# Mutations in a minibinder against spore-associated protein A

The target was spore-associated protein A from Kitasatospora.

Target sequence: MVRSVDARHTPYVVAENTDTDRAVPSPTSYLQKGTTMRARKAISSLVITGLTTLGMAVAAPAAHAGGYGCVGSETSASPLTVPDRYGNVAGYIHEYFDGTDNCAVFVKSQYYGTPTYMELTLYNASGPGKPDNGTYSYYAGPVKVNGVGSCVQELIVEDYPGSSYDVNYWTPQHSCG

Starting binder sequence: QNSSSGSGSSEELKEIKMPIYKIIAAYKIAARRAKKEGSEEGKRIAEILEEIIKILEEIAEAL

Structure prediction before any mutation:
Amino acid sequence: MVRSVDARHTPYVVAENTDTDRAVPSPTSYLQKGTTMRARKAISSLVITGLTTLGMAVAAPAAHAGGYGCVGSETSASPLTVPDRYGNVAGYIHEYFDGTDNCAVFVKSQYYGTPTYMELTLYNASGPGKPDNGTYSYYAGPVKVNGVGSCVQELIVEDYPGSSYDVNYWTPQHSCG
Amino acid sequence: QNSSSGSGSSEELKEIKMPIYKIIAAYKIAARRAKKEGSEEGKRIAEILEEIIKILEEIAEAL
């Protein structure tokens, strides 16, 4: 939720996969970075459901394959091309599934590196997850919804500099289980 | 409830949930456009749309 440390104002390079690069024993510095992700990390590194380790696969493949703050394997629908209203490519949705949640980010192509107002919302059959709306230079997200047994789709909105609603696009329903 | 007819109101009601969320999204977009227009009339239109959105959100939550 709080994203100040994950500067969506920096180019996305695989500069640091913070989860894997550190294999570091102490996550104490997580709190200094002002993120709540430490709680998720601590939970996944311990016996989360203590009594039930029944091959939840919770730890293995999903956490290993993510990107952009998403965890899980990239879905077969990913990447999805997102057009602007002029017919040009505005950017791409990258989407991941961790066994429970679909997680998506929108990485822009137009005005890459320039702040633009962006909204990203992921929906399942029950409605929207928590959106990510703000002024970002490189990408919006991550956003998540429960994807088990449900199709998902994204709504992407972006205002180019000095303009409005240059991107206003619903992805087709996808990842339907 | 309706067992065999399966087309009972509760199943049909669930099917309208996502369409209602798409209307909500469209109205949120319209409200933001009305505000960006900058006139007092645009601000009033946005306020009305936001009230309608609240009602639609209540309906979606009930489904």

All structures and binding effects were computed, and none of the binders was made or assayed.

## Trial 1: Y21K

Y21K replaced binder Tyr21, which lay against target Tyr123, Gly127 and Pro128. Next to the starting design, the first incumbent, the variant was predicted to bind far worse. It could not be placed reliably, perhaps because a flexible, charged chain cannot cover this patch as a flat ring does.

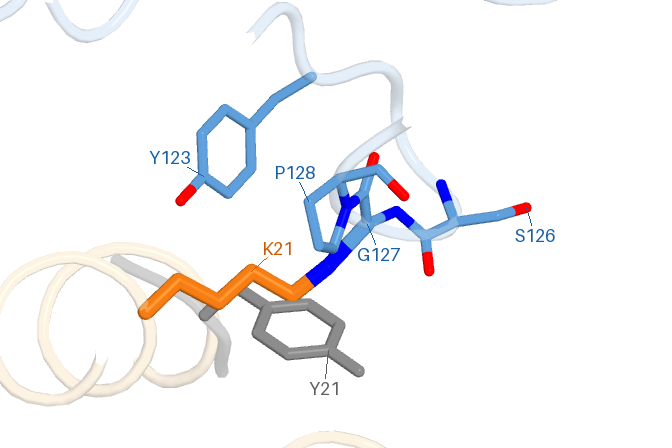
Y21K, with the old side chain gray, the new one orange, and target Tyr123, Gly127 and Pro128 blue. Only one of the repeated predictions is pictured each time, with dashes for its possible hydrogen bonds; the text goes by what most predictions agree on, which may be fewer bonds.

## Trial 2: K17R/K22S

K17R/K22S changed binder Lys17, which touched target Ser126, and binder Lys22, which hydrogen-bonded to target Gln153 and rested on Trp170. Predicted binding suffered greatly. No dependable arrangement emerged. Serine may have been too short to replace lysine, but neither mutation was isolated.

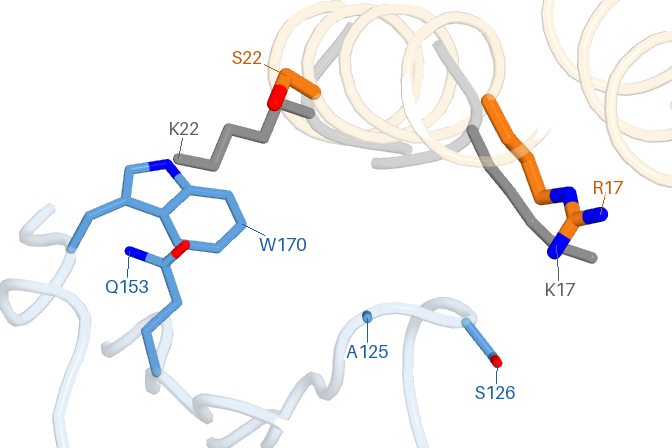
K17R/K22S laid onto the incumbent's pose, near target Ser126, Gln153 and Trp170.

## Trial 3: R32M

R32M removed binder Arg32, which formed salt bridges with target Glu119 and Asp159, packed against Tyr117 and Tyr165, and hydrogen-bonded to the latter. Once it was made, the modelled interaction was severely undermined. The binder's position became uncertain, suggesting that a long chain without arginine's charged tip was insufficient.

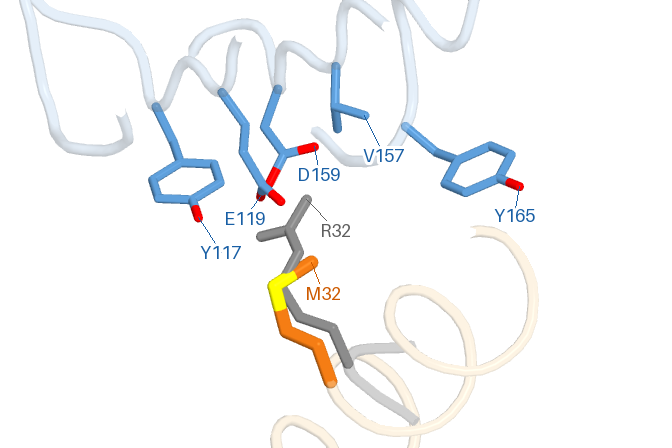
R32M with target Tyr117, Glu119, Asp159 and Tyr165.

## Trial 4: K22L

K22L replaced the binder lysine that met target Gln153 and Trp170. Compared with the incumbent, the variant was expected to bind far worse. Its contacts could not be assigned. Leucine is shorter and cannot donate a side-chain hydrogen bond, so lysine's reach or amine probably mattered.

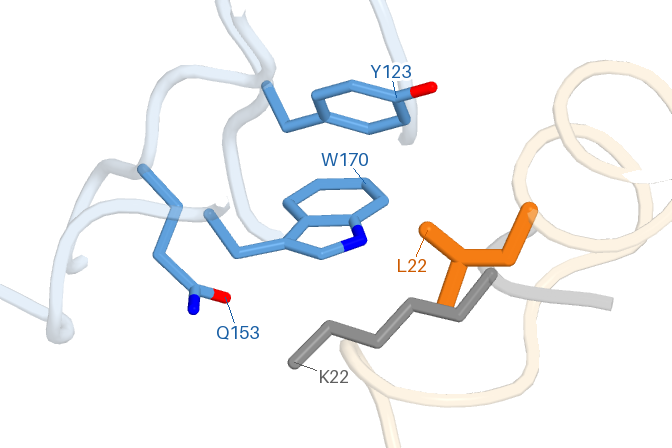
K22L with target Tyr123, Gln153 and Trp170.

## Trial 5: K22S/R32E

K22S/R32E replaced the binder's lysine at target Gln153 and Trp170 and its arginine at target Tyr117, Glu119, Asp159 and Tyr165. Computed binding suffered heavily. No trustworthy complex resulted. Glutamate may have repelled the target's carboxylates, although its effect could not be separated from serine's.

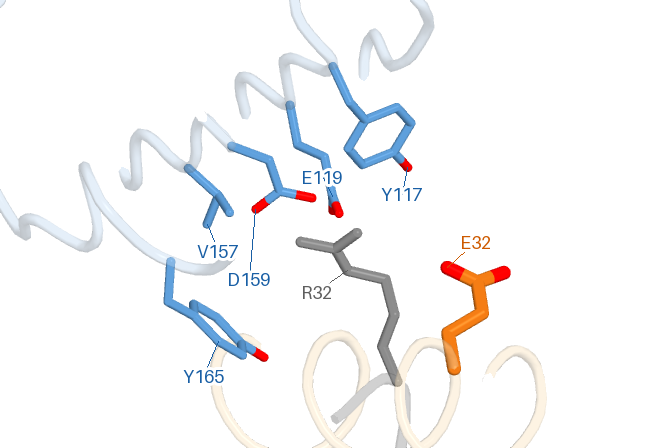
R32E with target Tyr117, Glu119, Asp159 and Tyr165.

## Trial 6: R32V

R32V substituted the binder arginine bridging target Glu119 and Asp159. With valine in place, the predicted interaction was greatly weakened. The binder found no clear placement, plausibly because valine offered neither reach nor charge.

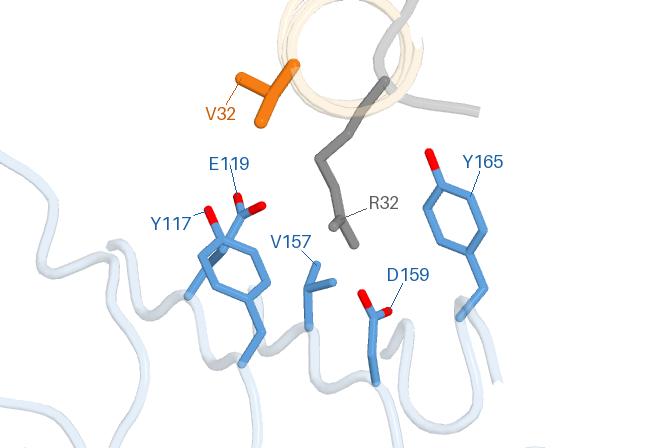
R32V with target Tyr117, Glu119, Asp159 and Tyr165.

## Trial 7: K36I

K36I replaced binder Lys36, which formed a salt bridge with target Asp159. Next to the incumbent, the variant was predicted to bind far better, and it became the new incumbent. Binder Ile36 only grazed target Asp159, Ser164 and Tyr165, and binder Ile29 lost its backbone hydrogen bond to target Tyr165. These contacts did not explain the gain, though a nonpolar side chain may have suited this edge of the interface.

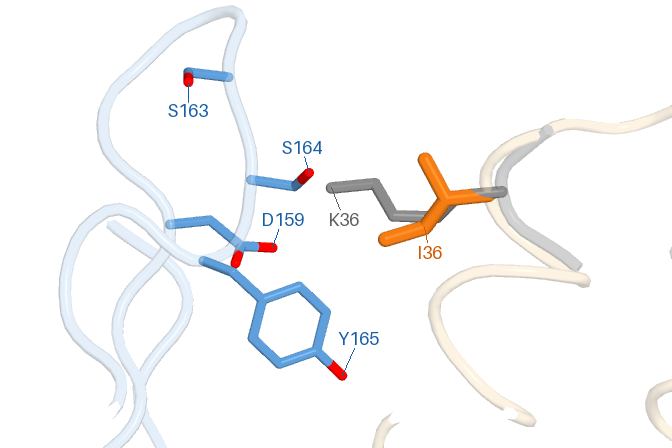
K36I with target Asp159, Ser164 and Tyr165.

## Trial 8: I16S/M18F

I16S/M18F changed binder Ile16, a loop residue without lasting target contact, and binder Met18, which lay on target Tyr123. Predicted binding improved, and both mutations joined K36I in the incumbent. Binder Phe18 nestled against target Tyr123, Asn124, Ala125, Cys151, Val152 and Gln173, while binder Ser16 brushed target Ala125. Binder Lys17 gained a backbone-to-backbone hydrogen bond with target Ala125, and binder Ala25 met target Trp170. The ring's broader packing was a plausible cause, but neither mutation was tried alone.

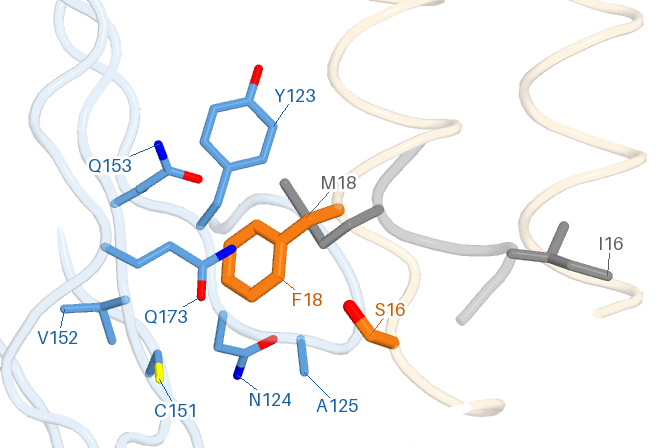
I16S/M18F with target Tyr123, Asn124, Ala125, Cys151 and Gln173.

## Trial 9: R32Q

R32Q exchanged the binder arginine lying against target Tyr117 and Tyr165 and paired with Glu119 and Asp159. Once it was made, the computed interaction was badly undermined. No reliable geometry remained, suggesting that a neutral amide could not stand in for the salt bridges.

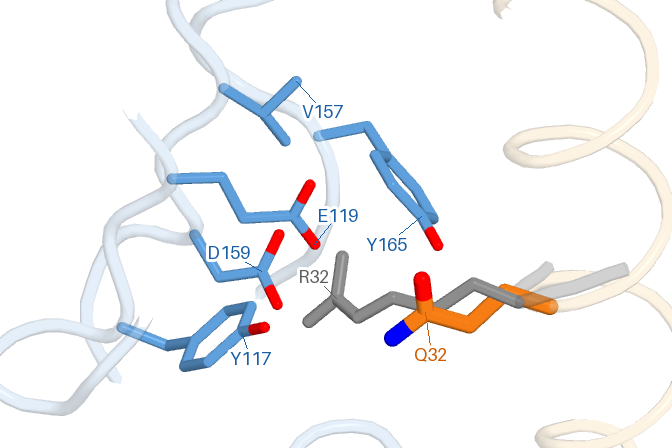
R32Q with target Tyr117, Glu119, Asp159 and Tyr165.

## Trial 10: K17R/F18T

K17R/F18T altered binder Lys17, which engaged target Ala125 and Ser126, and binder Phe18, which covered the patch around target Tyr123 and Cys151. Relative to the incumbent, the variant was predicted to bind worse. The binder shifted; its Arg17 kept the lysine's contacts, but its Thr18 only skimmed target Asn124, Ala125, Gln153 and Gln173. Lost ring packing may have been responsible, although the mutations were not separated.

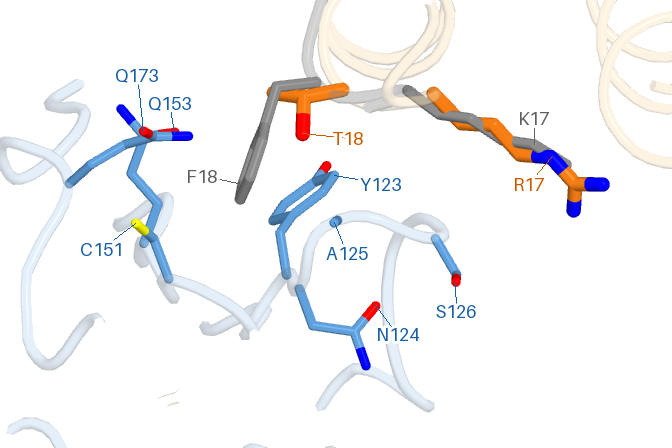
K17R/F18T with target Tyr123, Ala125, Ser126 and Gln173.

## Trial 11: Y21V/I29N

Y21V/I29N replaced binder Tyr21, on target Tyr123, Gly127 and Pro128, and binder Ile29, on target Tyr165. Modelled binding suffered severely. The complex was too uncertain to interpret. Either the smaller valine or the polar asparagine could have weakened packing.

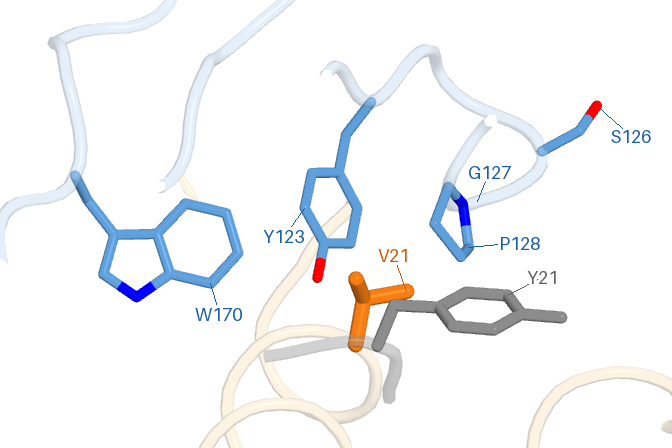
Y21V with target Tyr123, Gly127 and Pro128.

## Trial 12: K28V/R33D

K28V/R33D changed binder Lys28, which brushed target Tyr165, and binder Arg33, which packed against it. With both made, the predicted interaction was greatly weakened. The new residues touched that tyrosine much as before, but the binder moved, its Ala25 leaving target Trp170 and its Arg32 losing the salt bridge to target Glu119. Reduced positive charge near the target's acidic patch may have contributed.

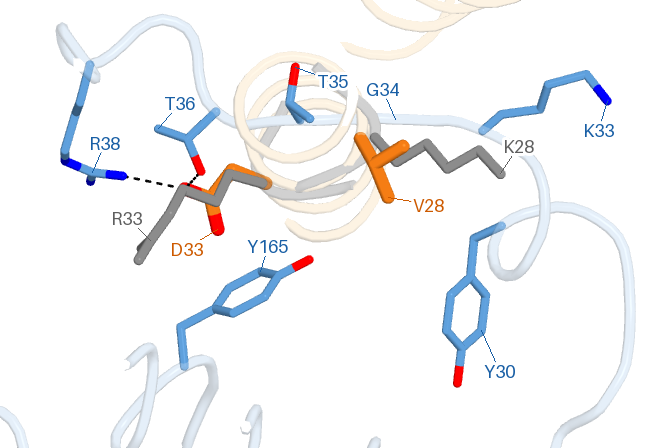
K28V/R33D with the old binder laid onto the new pose, near target Tyr30, Lys33, Arg38 and Tyr165.

## Trial 13: I29W

I29W replaced binder Ile29, which rested on target Tyr165. Beside the incumbent, the variant was expected to bind far worse. Tryptophan packed against the same tyrosine, so the contacts offered no explanation; its bulk may have been hard to accommodate.

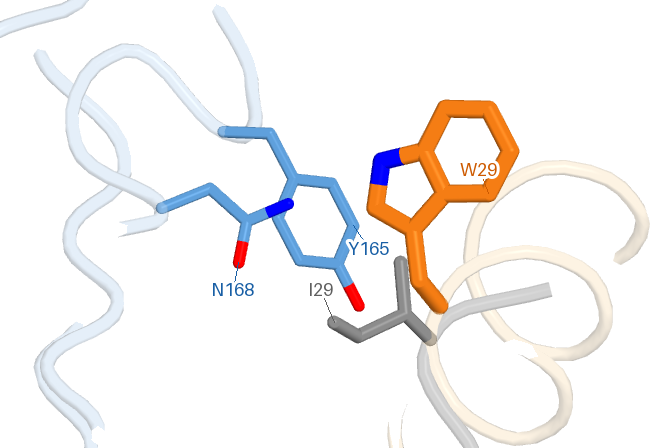
I29W with target Tyr165 and Asn168.

## Trial 14: Y21Q/R32Q

Y21Q/R32Q replaced the binder's tyrosine at target Tyr123, Gly127 and Pro128 and its arginine at target Glu119 and Asp159. Predicted binding suffered greatly. The binder had no well-defined position. R32Q alone had done likewise, so the effect of Y21Q remained unknown.

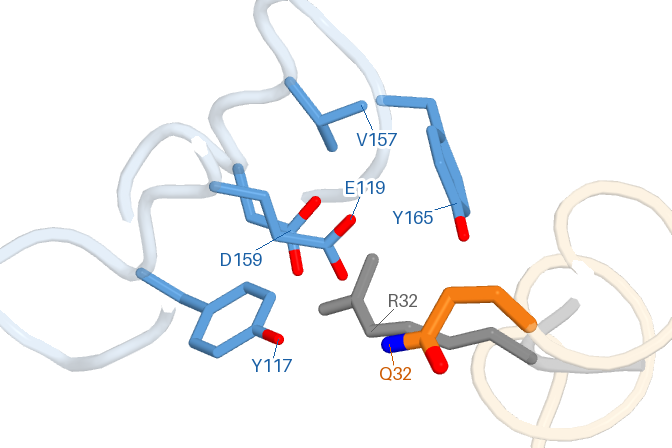
R32Q laid onto the incumbent's pose, near target Glu119, Asp159 and Tyr165.

## Trial 15: R32H

R32H substituted the binder arginine that engaged target Tyr117, Glu119, Asp159 and Tyr165. Once it was made, the modelled interaction was severely undermined. Histidine packed against and hydrogen-bonded to target Tyr117 but lost the other partners, probably because it is shorter and mostly uncharged.

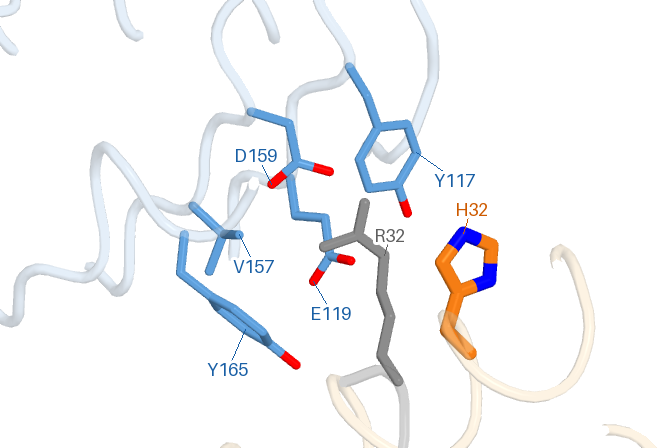
R32H with target Tyr117, Glu119, Asp159 and Tyr165.

## Trial 16: R33D

R33D alone changed binder Arg33, which lay against target Tyr165. Next to the incumbent, the variant was predicted to bind worse. Aspartate kept that contact, and binder Ile29 regained its backbone hydrogen bond to the same tyrosine. The contacts thus left the decline unexplained, though charge repulsion was possible. The larger loss in trial 12 suggested an added cost from K28V.

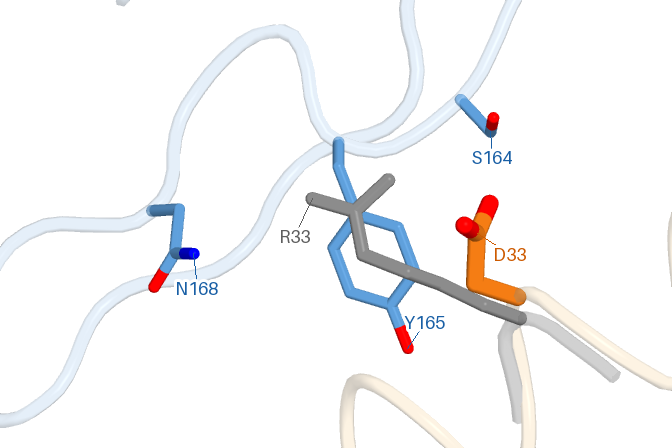
R33D with target Ser164, Tyr165 and Asn168.

## Trial 17: I36N

I36N replaced binder Ile36, which lightly touched target Asp159, Ser164 and Tyr165. Computed binding suffered heavily. Asparagine made no persistent contact, binder Ala25 left target Trp170, binder Arg32 lost its salt bridge to target Glu119, and binder Arg33 approached the like-charged target Arg85. Isoleucine may have seated the helix better than either asparagine or lysine.

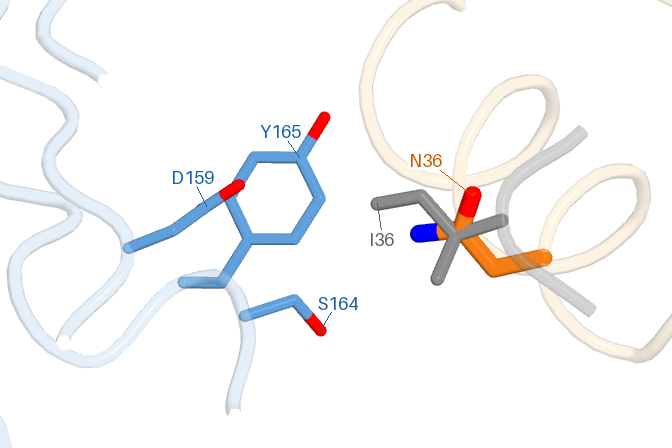
I36N with target Asp159, Ser164 and Tyr165.

## Trial 18: F18Y

F18Y added a hydroxyl to binder Phe18, which contacted target Tyr123, Asn124, Ala125, Cys151, Val152 and Gln173. With it in place, the predicted interaction was roughly preserved, and the incumbent was retained. Tyrosine packed similarly and hydrogen-bonded to the backbones of target Tyr123 and Cys151, while binder Ile36 settled against target Ser164. The new bonds may only have repaid the cost of stripping water from the hydroxyl.

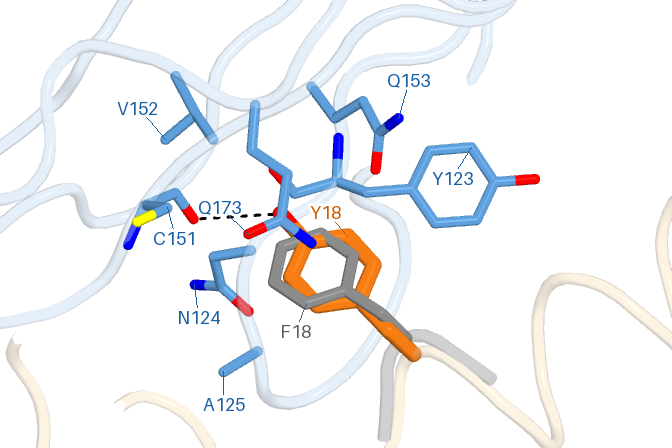
F18Y with target Tyr123, Asn124, Ala125, Cys151 and Gln173.

## Final design and target preferences

The best design carried I16S/M18F/K36I and was predicted to bind far better than the start, with a confidently modelled interface.

Final binder sequence: QNSSSGSGSSEELKESKFPIYKIIAAYKIAARRAKIEGSEEGKRIAEILEEIIKILEEIAEAL

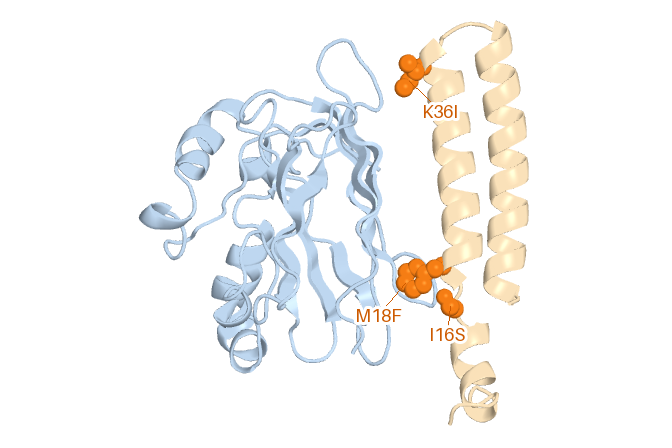
The final complex, with the target pale blue, the binder pale orange and the mutated side chains as orange spheres.

The predictions favored an interface carried by the binder's second helix. At one end, they favored phenylalanine or tyrosine at binder position 18 and tyrosine at 21, both against target Tyr123, with binder Lys22 reaching target Gln153 and Trp170. The backbone of binder Lys17 and the small binder Ala25 added supporting contacts. At the other end, they favored binder Arg32 for target Glu119 and Asp159, binder Ile29 and Arg33 against target Tyr165, and isoleucine over lysine or asparagine at binder position 36.

On the binder, the predictions disfavored every replacement tried for Arg32, every variant lacking Tyr21 or Lys22, tryptophan at 29, aspartate at 33 and, less certainly, threonine at 18 and valine at 28.